Engineer: The binder covers a mostly helical surface, with some adjoining loop, on a SirA family protein from Sulfolobaceae.

The target sequence is: MSEEVDLTKQSGGCGANSPAVTLMKTWLEKGGNRNIKVVATPGVQVDQVEMWVAAMSEQGVKLIEKKIEDGKVVFTISLP

The starting minibinder, 74 residues long, is: SRKARMLRRLRISLRALARFRERIIRRTDSRREVREAYDMEREFRRYLLRQVKRELGLAPDADDAIADAVLDED

How are its variants compared?

Analyst: Each complex is a computed model, and each outcome is a prediction drawn from such models, with nothing measured. Every round makes one or more substitutions in the parent, the best design so far, and is judged against it. The binder meets the target with its first and second helices.

Engineer: What does Y47L do?

Analyst: It ranks far lower than the starting design. Binder Tyr47, on the second helix, lies against target Lys25 and hydrogen-bonds to target Glu29. Leucine is shorter and has no hydroxyl to make that bond. This may explain the drop, though the variant has no reliable modeled placement to inspect.

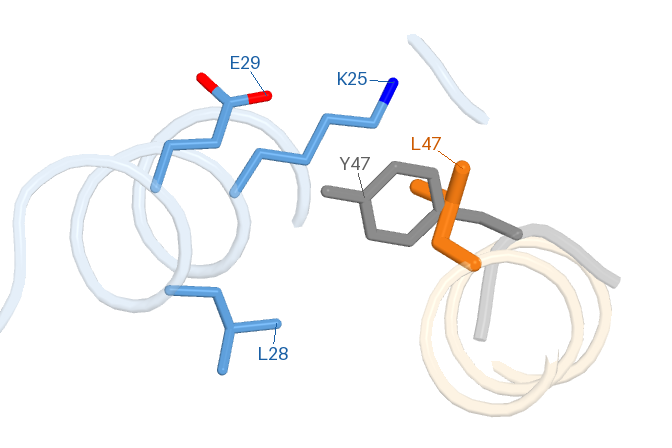
Y47L is shown with the old side chain in gray, the new one in orange, and target Lys25, Leu28 and Glu29 in blue. The close-ups each come from a single predicted structure, whose polar contacts are dashed; a bond that most other predictions lack is treated as absent in the text.

Engineer: And Y47Q?

Analyst: Glutamine is also expected to reduce affinity greatly. It can form hydrogen bonds, yet the binder's position becomes uncertain. A flexible amide seems a poor replacement for a ring that both covers target Lys25 and presents a hydroxyl to Glu29.

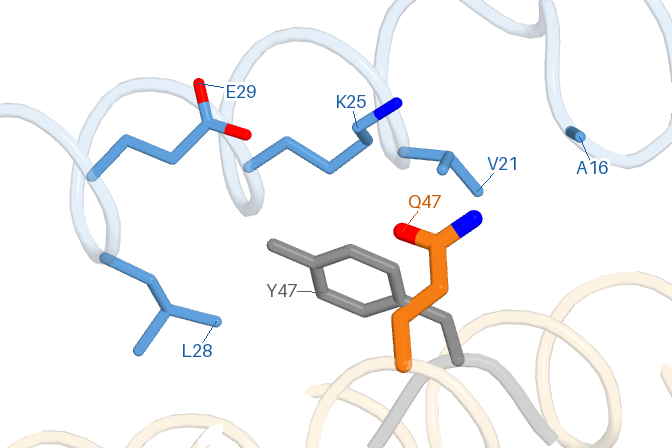
Y47Q appears with target Ala16, Val21, Lys25, Leu28 and Glu29.

Engineer: How does M40F/Y47L fare?

Analyst: The pair is predicted to bind much more weakly. In the parent, Met40 on the second helix touches target Gly15 and Val21; the variant yields no dependable complex. Since Y47L alone already causes a large drop, the effect of the bulkier phenylalanine is unclear, beyond its failure to compensate.

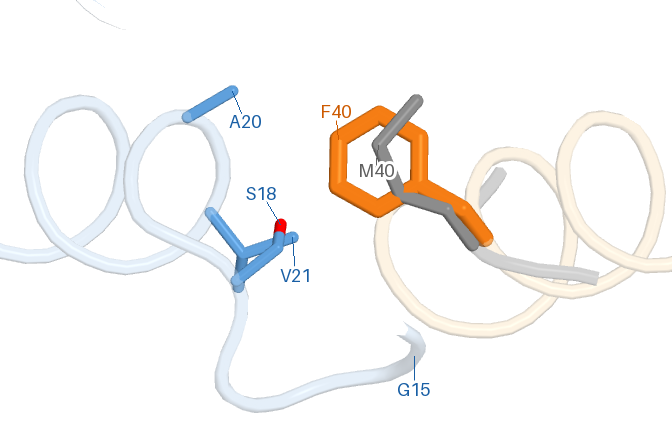
M40F is drawn beside target Gly15, Ser18, Ala20 and Val21.

Engineer: What about S13N, on the first helix?

Analyst: It ranks lower. Binder Ser13 sits against target Met24 and Leu28, and a larger, polar amide may fit poorly beside those hydrophobic side chains. The model is too uncertain to show where asparagine goes.

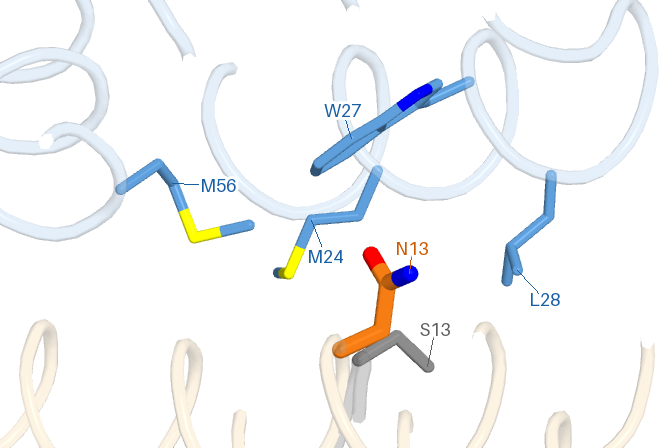
S13N is shown among target Met24, Trp27, Leu28 and Met56.

Engineer: What comes of F20S/E36P?

Analyst: Predicted affinity falls sharply. Binder Phe20, on the first helix, contacts target Ala20, Met51, Trp52 and Ala55, while binder Glu36, on the second, touches target Cys14. Serine removes hydrophobic surface and proline can disrupt a helix. Either could be responsible, and no trustworthy arrangement of the complex emerges.

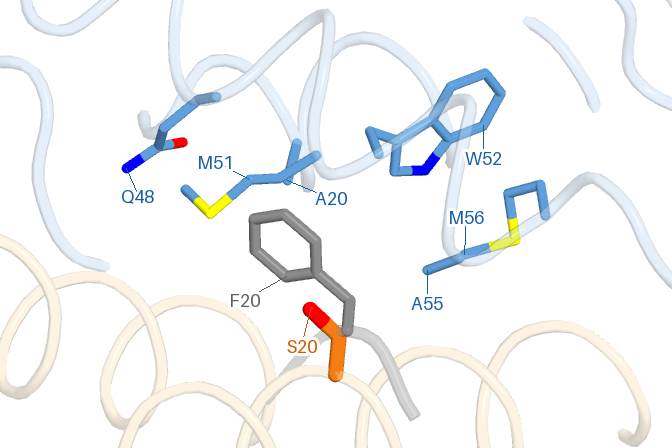
F20S is laid onto the parent's pose, with target Ala20, Gln48, Met51, Trp52, Ala55 and Met56.

Engineer: And I25A/Y47F?

Analyst: That variant ranks lower, so the starting design remains the parent. Binder Ile25, on the first helix, has no consistent target contact, and the variant's placement is unresolved. Phenylalanine keeps the ring at position 47 but lacks the hydroxyl that bonds to target Glu29. The drop is milder than with leucine or glutamine, suggesting that ring and hydroxyl both contribute, although I25A clouds the comparison.

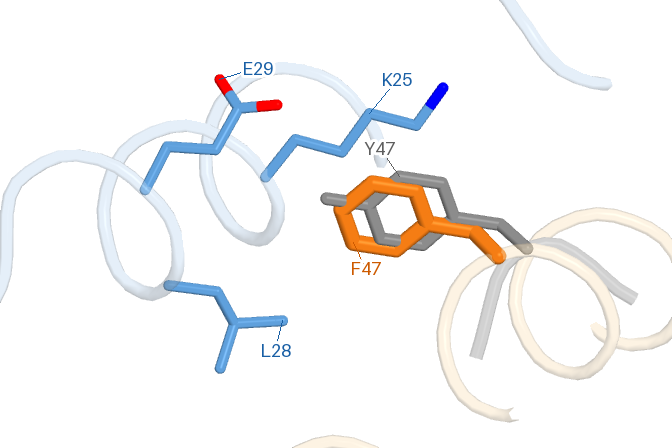
Y47F appears beside target Lys25, Leu28 and Glu29.

Engineer: What happens with F20L?

Analyst: It is expected to enhance affinity, and it becomes the parent. Leucine keeps contact with target Met51 and Trp52 while giving up Ala20 and Ala55. Elsewhere, binder Arg19 gains a hydrogen bond to the backbone of target Ala55, and binder Phe44 reaches target Val21. A smaller hydrophobic side chain may let both helices settle more comfortably.

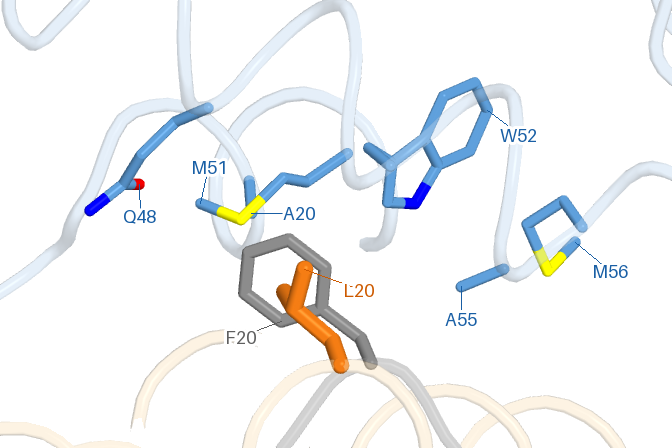
F20L is drawn with target Ala20, Gln48, Met51, Trp52, Ala55 and Met56.

Engineer: How does R23Y/Y47A compare with that parent?

Analyst: It ranks far lower. The parent's Arg23, on the first helix, rests on target Met51, but the variant cannot be placed with confidence. Alanine removes the groups with which binder Tyr47 meets target Lys25 and Glu29. Earlier rounds make that a plausible cause, without clearing R23Y.

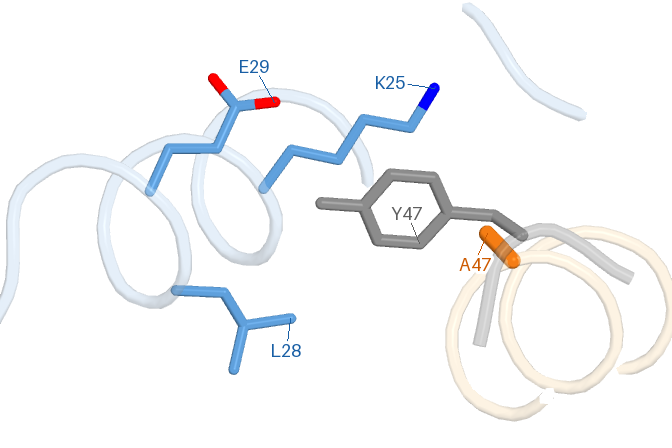
Y47A is shown near target Lys25, Leu28 and Glu29.

Engineer: And Y47S alone?

Analyst: Much weaker binding is predicted, with no settled geometry for the complex. Serine has a hydroxyl, but holds it close to the backbone. It probably cannot span the distance to target Glu29 or cover Lys25 as tyrosine does.

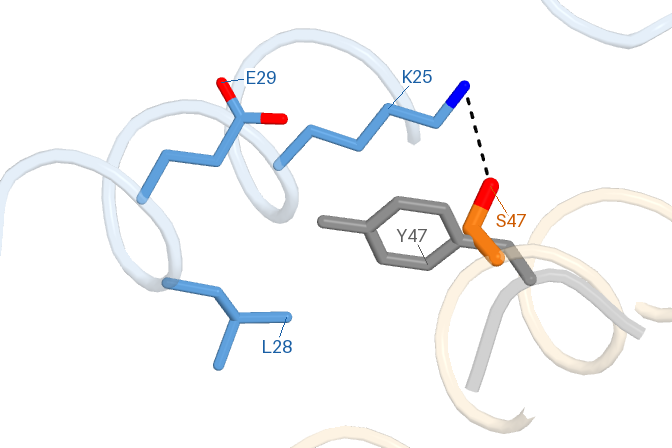
Y47S appears with target Lys25, Leu28 and Glu29.

Engineer: What does L20V give?

Analyst: It is predicted to bind much more tightly and is carried forward. Binder Val20 keeps target Met51 and trades Trp52 for target Ala20. Binder Ala16 now touches target Ala55, and binder Leu17 touches target Ala20. The progression from phenylalanine through leucine to valine suggests that a compact hydrophobic residue here lets its neighbors reach the surface.

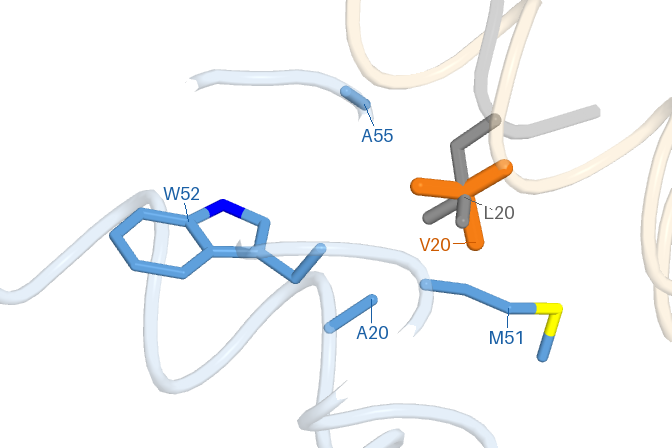
L20V is shown among target Ala20, Met51, Trp52 and Ala55.

Engineer: How about S13R?

Analyst: This substitution is expected to reduce affinity greatly. Arginine retains serine's contacts with target Met24 and Leu28 and adds Trp27, while binder Val20 picks up target Trp52. However, binder Arg9, Ala16 and Leu17 lose target Trp27, Ala55 and Val21, respectively. Taken with S13N, this suggests that position 13 has little room, so a larger residue makes contacts at its neighbors' expense.

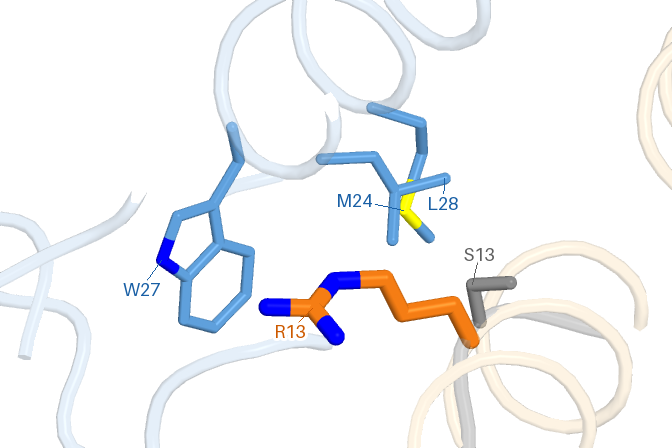
S13R is drawn beside target Met24, Trp27 and Leu28.

Engineer: What is the effect of I24L?

Analyst: The ranking is essentially unchanged, and the parent stays. Binder Ile24, on the first helix, touches target Met51; leucine does too and also reaches Gln48. The two side chains are alike in size and hydrophobicity, and the added contact brings no evident benefit.

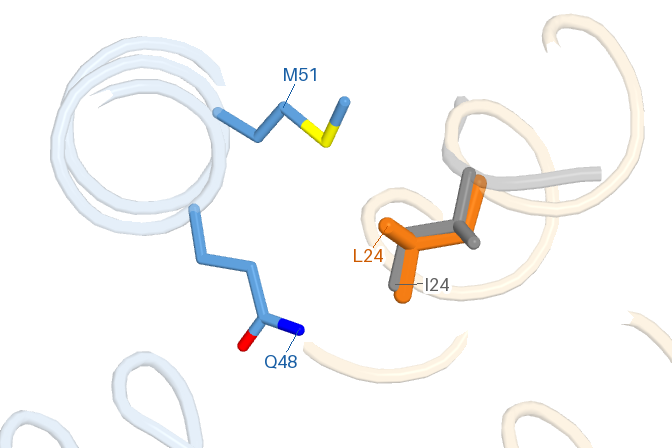
I24L appears with target Gln48 and Met51.

Engineer: And R9P/Y47S?

Analyst: Together they rank far lower. Proline at binder position 9, on the first helix, still touches target Trp27 as arginine does, whereas Ser47 loses the tyrosine's hold on target Lys25 and Glu29. Y47S is very costly alone in an earlier parent and could suffice here. Proline may also strain the helix, but this round cannot separate that effect.

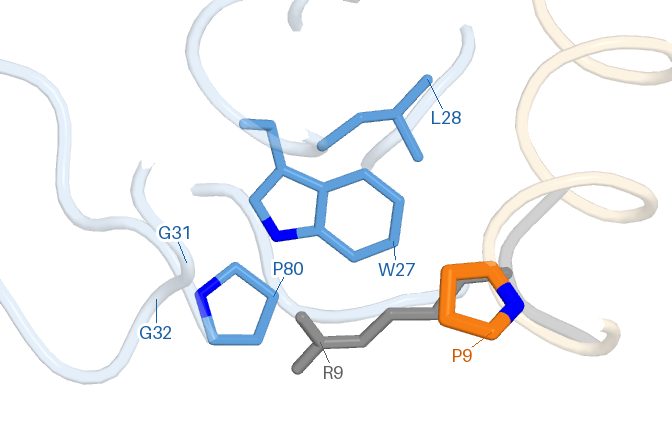
R9P is shown with target Trp27, Leu28, Gly31, Gly32 and Pro80.

Engineer: What follows from R27S?

Analyst: Predicted affinity stays about level, and the substitution is not kept. Binder Arg27, on the first helix, forms a salt bridge with target Asp47, while serine makes no lasting contact. The bridge apparently adds little, perhaps because water competes for both charges.

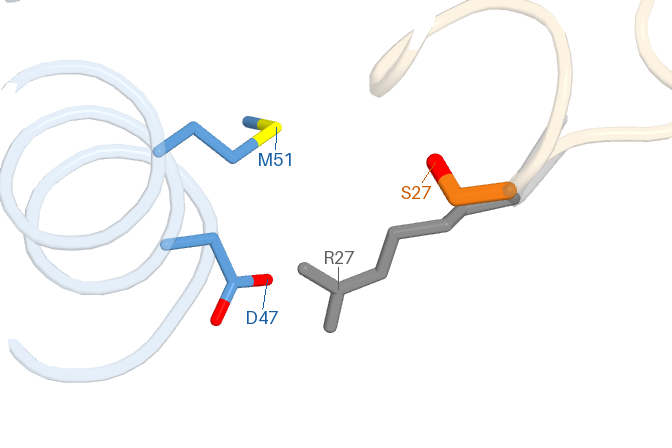
R27S is drawn near target Asp47 and Met51.

Engineer: Where does A16Y/R27G rank?

Analyst: Far lower than the parent. Binder Ala16, on the first helix, fits against target Ala55 and Met56; tyrosine adds target Met24 and Trp52, while Gly27 loses the bridge to target Asp47. Binder Met6 and Ile12 gain contact with target Leu28 and Met56, respectively, and binder Arg8 hydrogen-bonds to target Gln59. Against that, binder Ser13 leaves target Leu28, binder Leu17 leaves target Ala20, and binder Arg19 loses its bond to target Ala55. The ring may be shifting the helix, though glycine could also destabilize it.

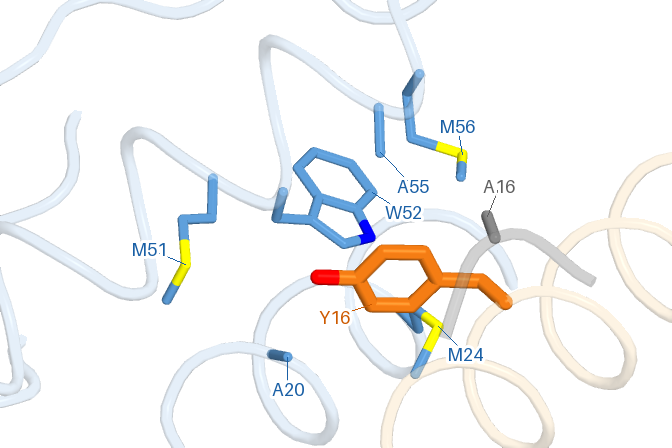
A16Y appears among target Ala20, Met24, Met51, Trp52, Ala55 and Met56.

Engineer: What about R23M/I24M?

Analyst: This pair ranks higher and becomes the parent. Both first-helix positions already touch target Met51. Binder Met23 now adds target Ala55, and binder Met24 adds target Gln48. Flexible, nonpolar methionines plausibly mold around this patch. Neither can take the credit alone, and I24L reaches Gln48 without a gain, so that contact by itself is a weak explanation.

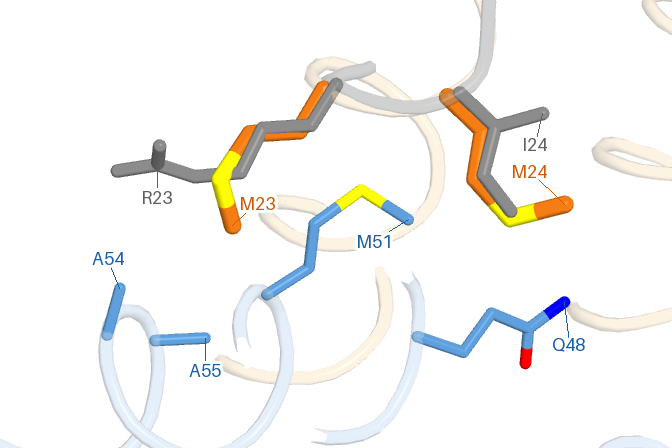
R23M/I24M is shown with target Gln48, Met51, Ala54 and Ala55.

Engineer: How does L17S do?

Analyst: It is predicted to bind more weakly. Binder Leu17, on the first helix, covers target Ala20 and Val21, whereas serine touches target Met24 instead. Other contacts shift: binder Ile12, Arg19 and Val20 gain packing against target Met56, Ala55 and Met24, respectively, while binder Ser13, Ala16 and Met40 lose target Met24, Ala55 and Ser18. A small polar residue probably leaves the hydrophobic patch poorly covered.

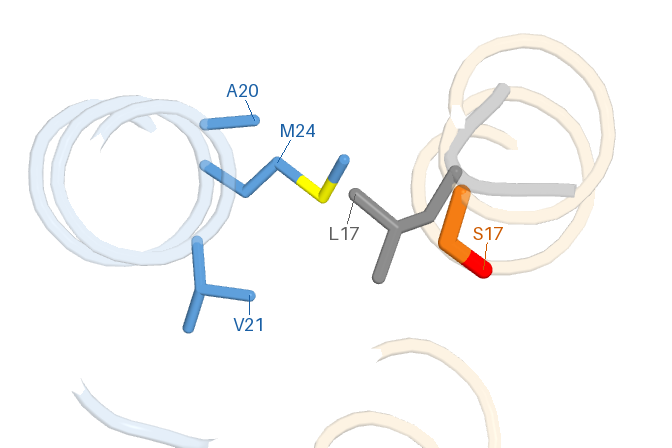
L17S is drawn beside target Ala20, Val21 and Met24.

Engineer: And L17K/R19K?

Analyst: The combination is expected to reduce affinity. Binder Lys17 keeps target Val21 but loses Ala20. Binder Lys19 exchanges arginine's hydrogen bond to the target Ala55 backbone for packing on that residue and a salt bridge with target Glu58. Binder Ile12 gains target Met56, but binder Ser13, Ala16 and Glu36 part from target Leu28, Ala55 and Cys14, respectively. A charge at position 17 may suit the nonpolar patch poorly, in line with L17S, though R19K could contribute.

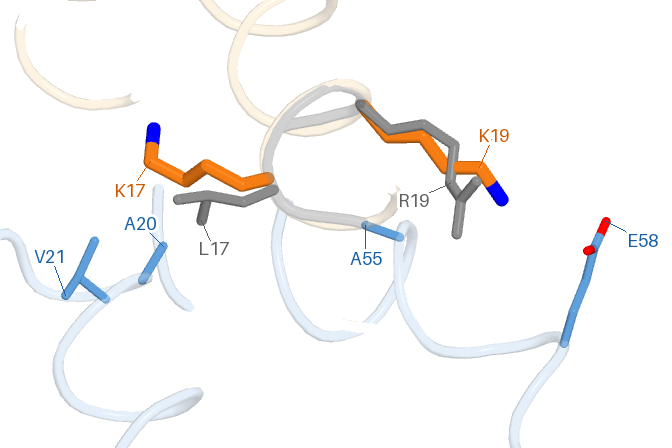
L17K/R19K appears with target Ala20, Val21, Ala55 and Glu58.

Engineer: What does V20Y/E36Y do?

Analyst: It ranks far lower. In this parent, binder Val20 touches only target Met51; tyrosine also reaches target Ala20, Trp52 and Ala55, just as the starting phenylalanine does. Binder Ser13, Ala16 and Leu17 lose target Leu28, Ala55 and Ala20, respectively, consistent with a large ring propping the helix away. Binder Tyr36 also loses the glutamate's contact with target Cys14, so the cause may be shared.

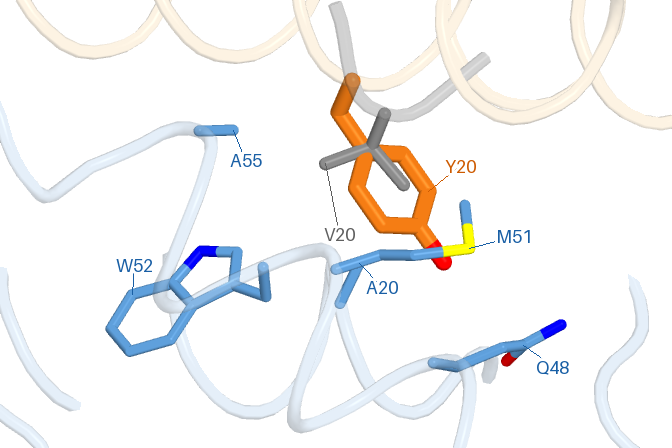
V20Y is shown among target Ala20, Gln48, Met51, Trp52 and Ala55.

Engineer: Which design is best overall?

Analyst: The one carrying F20V/R23M/I24M relative to the start. It ranks far higher than the starting design, and its interface is modeled with confidence.

Its sequence is: SRKARMLRRLRISLRALARVREMMIRRTDSRREVREAYDMEREFRRYLLRQVKRELGLAPDADDAIADAVLDED

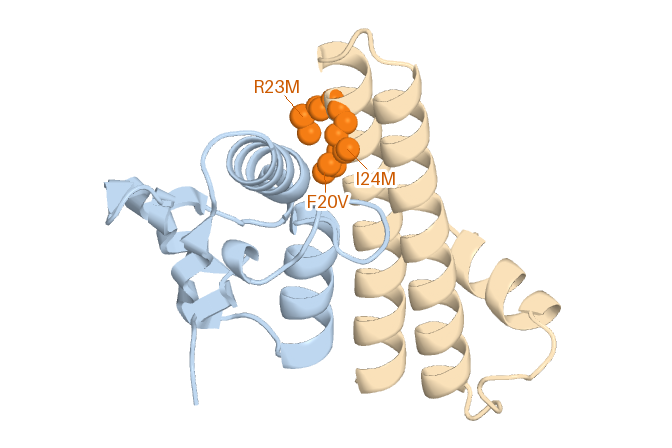
The whole final complex has the target in pale blue, the binder in pale orange, and the side chains that differ from the start as orange spheres.

Engineer: What does this target want from a binder?

Analyst: The predictions favor a close-fitting, largely hydrophobic face. On the binder's first helix, that means small Ser13 against target Met24 and Leu28, probably a small residue such as Ala16 against target Ala55 and Met56, and nonpolar Leu17 over target Ala20 and Val21. Around target Met51, they favor compact valine at binder position 20 and the methionine pair at 23 and 24. The salt bridge from binder Arg27 appears dispensable.

On the second helix, they favor Tyr47, whose ring and hydroxyl meet target Lys25 and Glu29; every variant replacing it ranks lower. Binder Met40 and Phe44 add packing around target Val21, though no round isolates their contribution.

The changes to avoid, on these predictions, are removing that tyrosine, making position 17 polar, and adding bulk at 13, 20 and probably 16. A large side chain there can touch more of the target while costing its neighbors their fit.